# Shaping a nanobody against a MerR regulator

The target is a DNA-binding transcriptional regulator of the MerR family, and the sequence shown may be one domain of it. The site is built mainly from helices and loops, where leucines, a proline and a tyrosine lie among charged side chains.

Target: MRIGELATRTGASVRSIRYYESQGLLEANRTSSGQRVFDARAVERVALIRRLLDAGLGSRAILDVLPCLTDPTLRTPYLARRLGEERARILAEADQLTRTAAALERVIVDLAAVPEKIPSDRQGIEP

Starting nanobody: EVQLVESGGGVVQPGGSLRLSCVASRIRRGIRNEAWYRQTPGNQRDWLATIFSQGGAGYADSVKGRFTVSRDNAKNTVYLQMNSLRPEDTALYYCRDALNNYWGQGTLVTVSS

Computed backbone of the complex, before any changes:
């Protein structure tokens, strides 16, 4: 299939598919006229690449993970430990972002507050 | 499009060493993930080791501590250094580009007295 059909079938942009090829994540054959041609397996490959990018992996990490997802005999404790460390780092960042958002909420509440205006020592009634 | 060619196999005595080479005819941008396997007659190919694109390596328990993978990117070559060889290491040894599922033709290692 041509790159336009692959983009349509996967929901990836043509630019993204060219990027995947440039990073070595995806192979294309060439026609006699030099046009990119992908086999049917490319649809599943692009779907896997997008899933791994959504999980926060860079292209070099994806090069190592993709073979292990398609062939369980290649799975090793080393790769699993490294991915677990990356997951832990991501969770720590998420926790920090949650704290940052809470701090901003306090600022927003303070800015929306109506100032108190009457000193209580002049008047025993204050709402 | 990637062609893999193994070499360095031969006959060696128990306790000896060999270094296998896997040369790729075409390597596209970036360092690839490559793996070594071996096969004895009548059996499936057994995974031995993987060299990762980000560095580091994984080994099967049967070869850990005796076999080491390394890579020379300038030569598009991955090596399998095999030390303390045993008769049960006798097999046909293959390299594989697991990402694209390319296999080499294999190189024979015979460990015998």
């Amino acid at each position: 299939m041509r790159i336009g059909e692959l983009a349509t079938r996967t929901g990836a942009s043509v630019r993204s598919i060219r990027y995947y090829e440039s990073q070595g994540l995806l192979e294309a054959n060439r026609t006699s006229s030099g046009q990119r041609v992908f086999d049917a397996r490319a649809v599943e490959r692009v779907a896997l690449i997008r899933r791994l990018l959504d999980a926060g992996l860079g292209s070099r990490a994806i090069l190592d993970v993709l073979p292990c997802l398609t062939d369980p005999t290649l799975r090793t404790p080393y790769l699993a430990r490294r991915l677990g460390e990356e997951r832990a780092r991501i969770l720590a960042e998420a926790d920090q972002l949650t704290r940052t958002a809470a701090a901003l909420e306090r600022v927003i509440v303070d800015l929306a507050a109506v100032p108190e205006k009457i000193p209580s020592d002049r008047q025993g009634i204050e709402p | 499009e990637v062609q893999l060619v193994e070499s360095g196999g031969g006959v060696v005595q128990p306790g000896g060493s060999l270094r296998l080479s896997c040369v790729a005819s075409r390597i596209r941008r970036g360092i690839r993930n490559e793996a070594w396997y071996r096969q004895t007659p009548g059996n499936q190919r057994d995974w031995l080791a993987t060299i990762f694109s980000q560095g580091g390596a994984g080994y099967a328990d049967s070869v850990k501590g005796r076999f080491t993978v390394s890579r020379d990117n300038a030569k598009n070559t991955v090596y399998l250094q095999m030390n303390s060889l045993r008769p049960e290491d006798t097999a046909l040894y293959y390299c594989r580009d697991a990402l694209n599922n390319y296999w080499g033709q294999g190189t024979l290692v015979t460990v015998s007295s």

All structures and outcomes here are computed, not measured. Numbering runs sequentially along each chain and follows no antibody scheme. Each candidate is made from, and compared with, the best design so far, called the parent. Mutations are always in the nanobody, whose binding loops are CDR1, CDR2 and CDR3.

## CDR2 and its neighboring loops

The first candidate combines I31Y in CDR1, Q54R in CDR2 and A98L in CDR3. I31 grazes target L63, and A98 rests on target P67. Q54 lies against target R60, A61 and R82, with a backbone hydrogen bond to D64. Computed binding falls sharply, and no reliable complex emerges. An arginine placed among target arginines may be repelled.

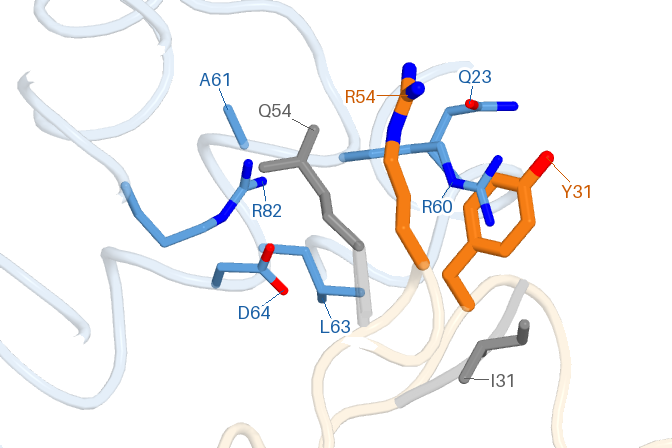
Q54R and I31Y near target R60, L63 and R82, with old side chains gray, new ones orange and target residues blue. Throughout, dashed lines are the polar contacts of just the one model drawn; the text follows the consensus of the predictions, so the two can differ.

Next, Q54R is paired with R32S, at a CDR1 arginine that forms a salt bridge with target E27. This is expected to be a much weaker binder. Its placement is uncertain, but it plausibly loses an attraction while gaining a repulsion.

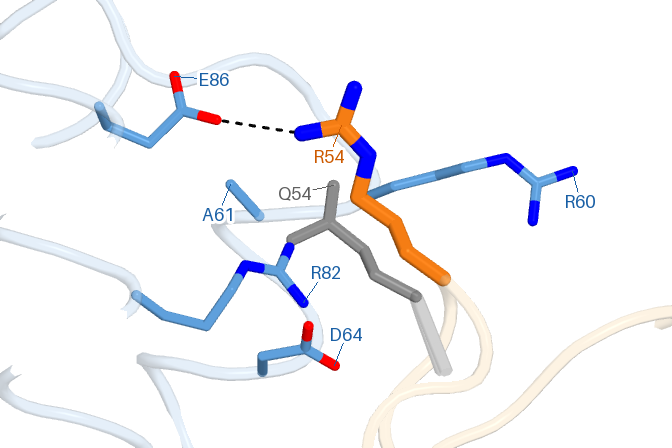
Q54R beside target R60, D64 and R82.

F52Y, G55S and R96L come together. In CDR2, F52 lies against target D64, Y78 and L79, and the G55 backbone hydrogen-bonds to Y78; in CDR3, R96 pairs with target D71. The combination is computed to be strongly unfavorable. Without a dependable structure, the lost salt bridge and the lost flexibility of glycine remain only suspects.

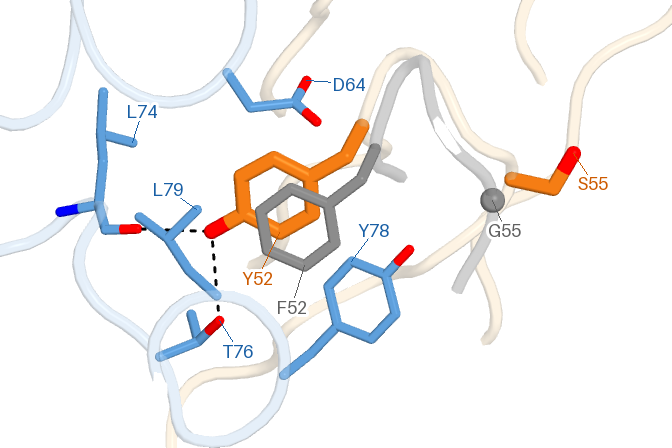
F52Y and G55S near target D64, Y78 and L79.

Another candidate carries S53R, L99A and N100M. S53 hydrogen-bonds with target R60 and D64 and touches L63. In CDR3, L99 contacts target R45, L66 and P67, while N100 meets target E27. Computed binding drops steeply, leaving the pose unresolved. Arginine may not fit the serine's space, and alanine offers less nonpolar surface than leucine.

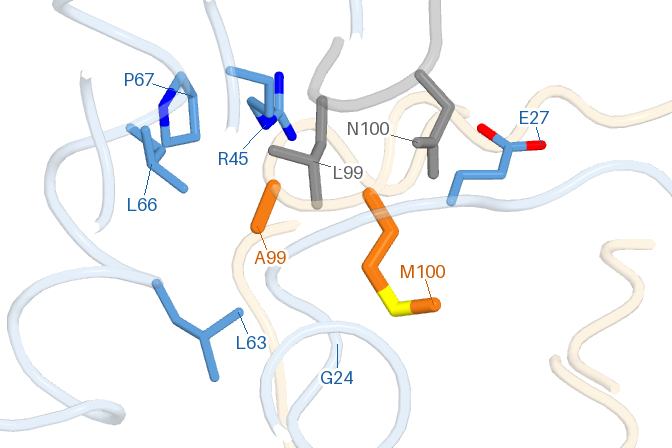
L99A and N100M near target E27, R45, L66 and P67.

R28G, T50S and F52H change a CDR1 arginine with no stable contact, a threonine that skims target L74, and the phenylalanine against target Y78 and L79. A far weaker binder is expected. No trustworthy pose results, though histidine may be too small and polar to replace phenylalanine.

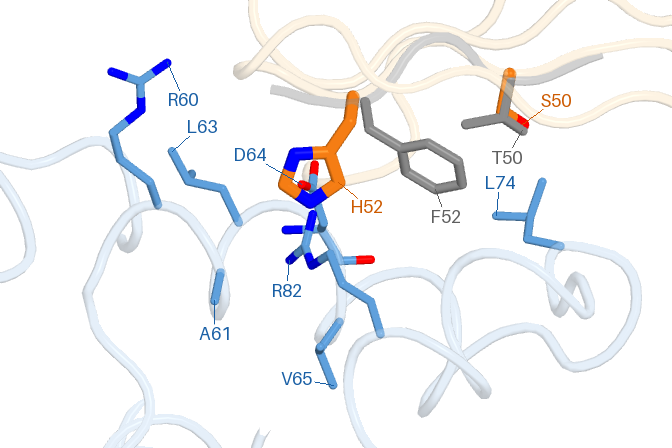
F52H and T50S, laid onto the parent's pose, near target D64 and L74.

With R32K, Q54K and L99Q, the affected side chains are those facing target E27, the R60 and R82 pair, and the L66 and P67 patch, respectively. Computed binding goes far down, with no settled arrangement. Lysine near arginines and a polar amide on a nonpolar patch are both plausible costs.

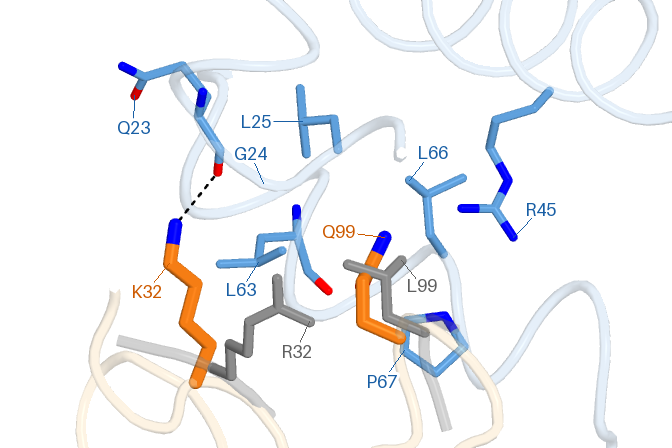
L99Q and R32K with target L25, R45, L66 and P67.

## CDR1 and the aromatic contact in CDR2

I31Y and L99I alter the light contact with target L63 and the leucine against target R45, L66 and P67. The pair is computed to be unfavorable. Y31 reaches target Q23 and R60, with a backbone hydrogen bond to Q23. I99 keeps its backbone bond to target R45 and sits against L63 and P67. Meanwhile, binder Q54 loses its contacts with target A61, D64 and R82. These mixed changes do not clearly explain the result.

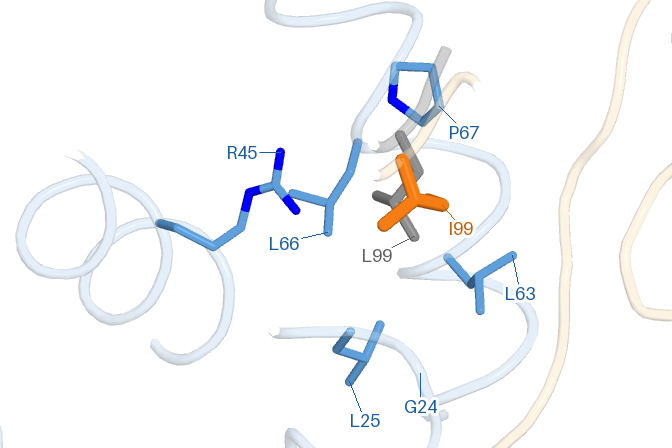
L99I among target R45, L63, L66 and P67.

R29Y, F52L and Y102M replace a CDR1 arginine brushing target S22 through G24, the ring beside target Y78, and a CDR3 tyrosine hydrogen-bonded to target E27. Computed binding declines greatly. The nanobody cannot be placed reliably, perhaps because leucine covers less surface than the ring and methionine lacks the tyrosine's hydroxyl.

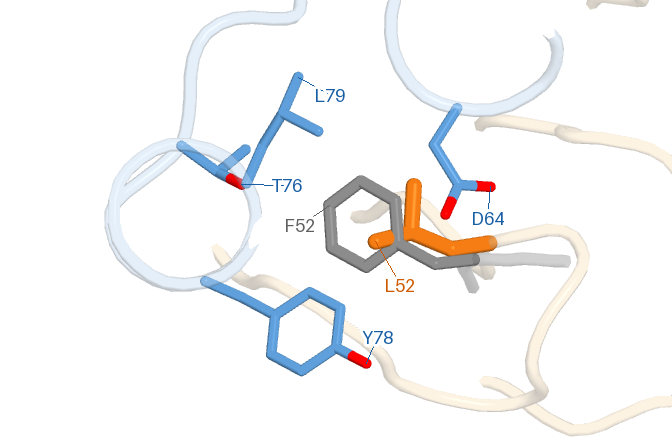
F52L beside target D64, Y78 and L79.

I31Y and F52Y now join N33P. The old I31 lies lightly on target L63, F52 contacts target D64, Y78 and L79, and N33 hydrogen-bonds to D64. Computed binding goes up, and this candidate becomes the parent. Y31 leans on target R60, and P33 on target L63 and D64. Y52 keeps the ring's contacts and adds hydrogen bonds to target T76 and the L74 backbone, although binder Q54 again loses contacts. The added hydroxyl and a stiffer CDR1 may both help. Each tyrosine appeared earlier in losing combinations, so a group's outcome need not describe each member.

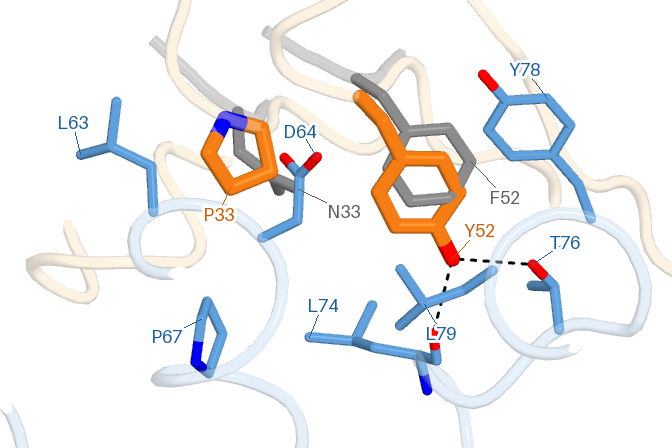
F52Y and N33P near target L63, D64, L74 and T76.

## CDR3 and the surrounding contacts

R29N, A98L and N100F follow. In this parent R29 has no lasting partner, A98 touches target P67, and N100 hydrogen-bonds to target E27. The candidate is expected to be a stronger binder, and all three mutations are carried forward. N29 hydrogen-bonds to the target Q23 backbone, L98 spans target P67 and L74, and F100 covers target L25, L26, E27 and R45. Burying more nonpolar surface probably outweighs the lost hydrogen bond.

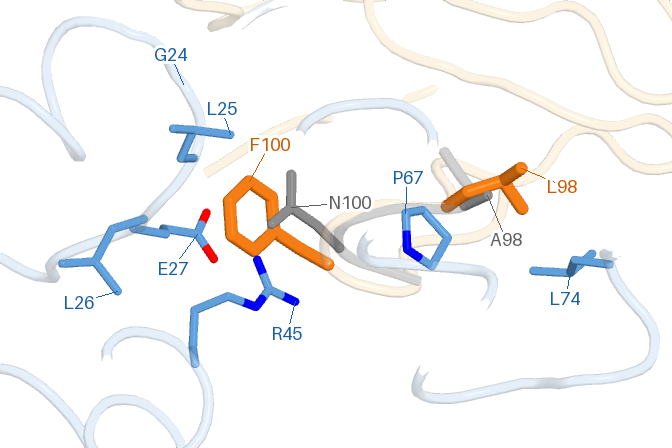
N100F and A98L with target L25, E27, P67 and L74.

Y31F, L98F and F100V then alter the contacts with target R60, with P67 and L74, and with the loop around L25. Computed binding plunges, and no credible pose is found. Hydrophobicity alone seems insufficient: phenylalanine may crowd position 98, while valine may fall short at 100.

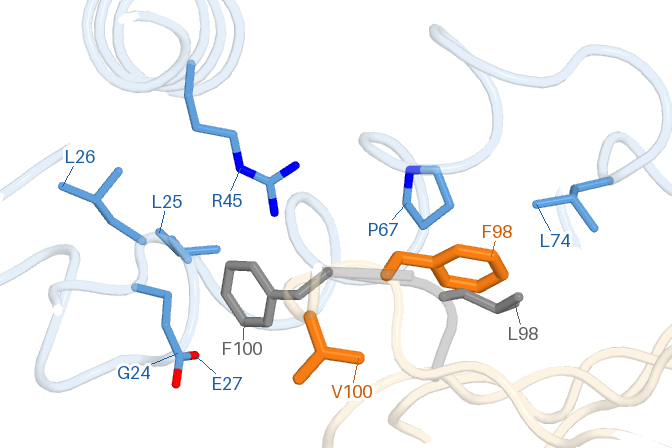
F100V and L98F with target L25, E27, P67 and L74.

P33N, T50D and Y52R replace the proline on target L63, the threonine near target L74, and the tyrosine bonded to target T76. The set is computed to be highly unfavorable. The geometry is uncertain, but charged groups probably suit the surface around target L74 and L79 poorly.

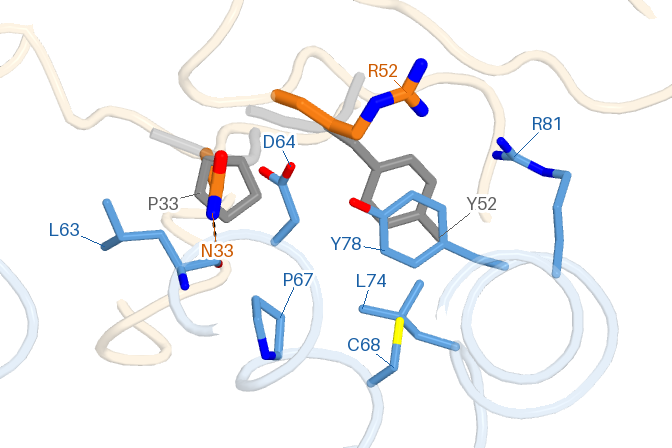
Y52R and P33N near target L63, D64, L74 and Y78.

N29F, Y31T and Q54R change the residue bonded to target Q23, the ring on target R60, and a glutamine now only loosely engaged. Computed binding goes down. F29 finds no steady partner, T31 scarcely reaches target R60, and R54 lies against the like-charged target R82. CDR3 also loses contact with target L25 and L63. Repulsion would fit every candidate with a positive residue at 54, though none tests it alone.

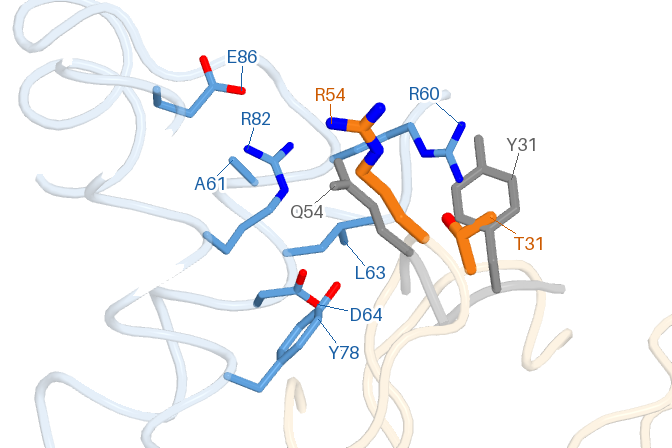
Q54R and Y31T near target R60, L63 and R82.

Y31N, A57P and F100R affect the ring on target R60, a CDR2 alanine at the edge of target Y78, and the ring across target L25 through E27. A much weaker binder is expected. N31 and P57 make only glancing contact. R100 gains a salt bridge to target E27 but gives up the broader packing, and binder N29 and L99 lose their hydrogen bonds. The charge pair apparently cannot repay these losses.

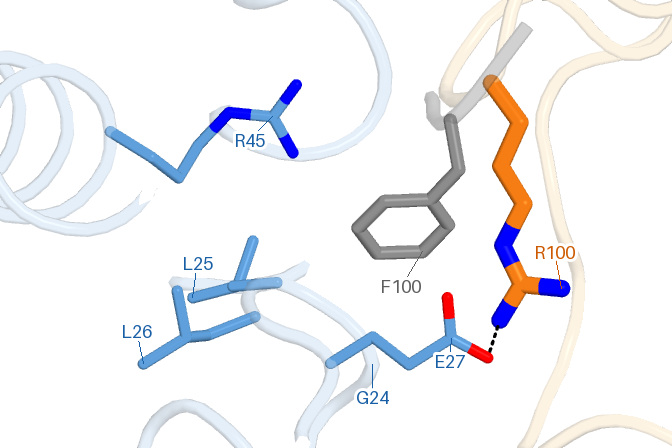
F100R beside target L25, L26, E27 and R45.

## The helical surface around target L63 and Y78

G58V and L99I change a CDR2 glycine that skims target T76 and the leucine now against target L63, L66 and P67. The pair is computed to be favorable and gives the new parent. V58 rests against target Y78, while I99 retains target L63, P67 and the backbone bond to R45. Binder F100 also reaches target G24. Because L99I earlier belonged to a losing pair, the valine's new contact is an appealing explanation, but neither mutation is isolated.

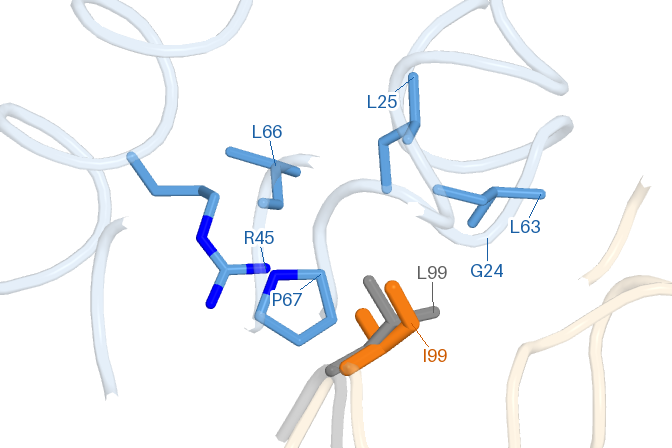
L99I with target G24, R45, L63 and P67.

Y31D, P33L and S53L replace the ring on target R60, the proline on target L63, and the serine bonded to target R60 and D64. Computed binding decreases sharply. D31 forms a salt bridge with target R60, and L33 meets target D64 and P67. L53 keeps its backbone hydrogen bonds but lacks those of the serine hydroxyl, a likely cost. Binder I99 also loses target P67, and F100 loses target G24.

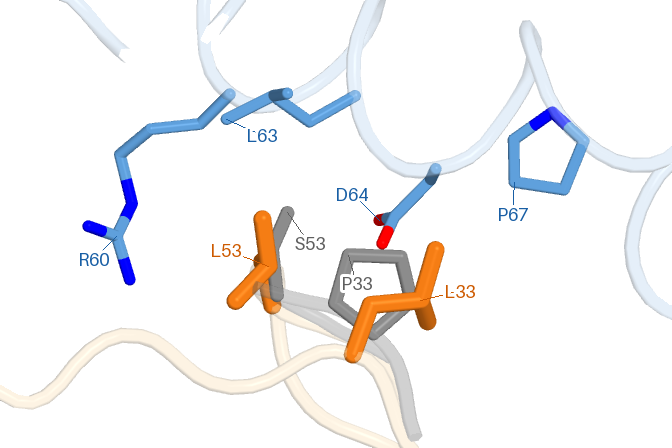
S53L and P33L near target R60, L63, D64 and P67.

## The whole interface

The best design carries R29N, I31Y, N33P, F52Y, G58V, A98L, L99I and N100F. It is expected to be a far stronger binder than the starting nanobody, and its interface is predicted with confidence.

Final nanobody: EVQLVESGGGVVQPGGSLRLSCVASRIRNGYRPEAWYRQTPGNQRDWLATIYSQGGAVYADSVKGRFTVSRDNAKNTVYLQMNSLRPEDTALYYCRDLIFNYWGQGTLVTVSS

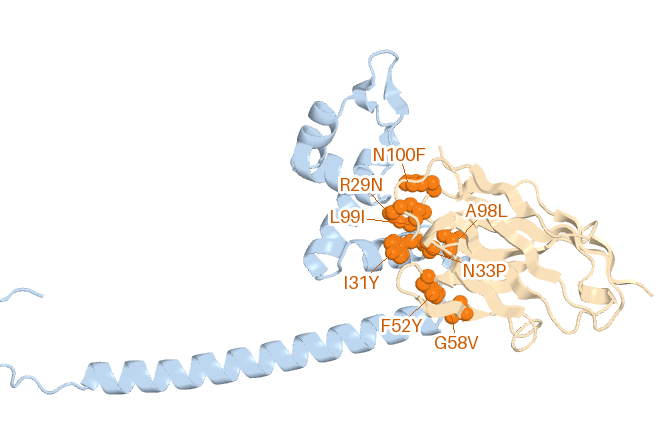
The final complex, with the target pale blue, the binder pale orange and side chains that differ from the start as orange spheres.

The predictions favor well-fitted nonpolar side chains in CDR3: leucine at 98 against target P67 and L74, isoleucine or leucine at 99 against L63 and P67, and phenylalanine at 100 across G24 through E27. In CDR2 they favor tyrosine at 52 for packing and a hydrogen bond to target T76, a small hydroxyl side chain at 53 for target R60 and D64, and valine at 58 beside target Y78. In CDR1, N29, Y31 and P33 suit target Q23, R60 and L63, respectively. Polar links complete the modelled interface, joining binder R28, R96 and Y102 to target E21, D71 and E27.

The predictions disfavor positive charge at 54, bulk at 53, loss of the six-membered ring at 52, small or polar residues at 99, and the exchange of aromatic packing for a salt bridge. Since every candidate carries several mutations, each of these preferences remains an inference.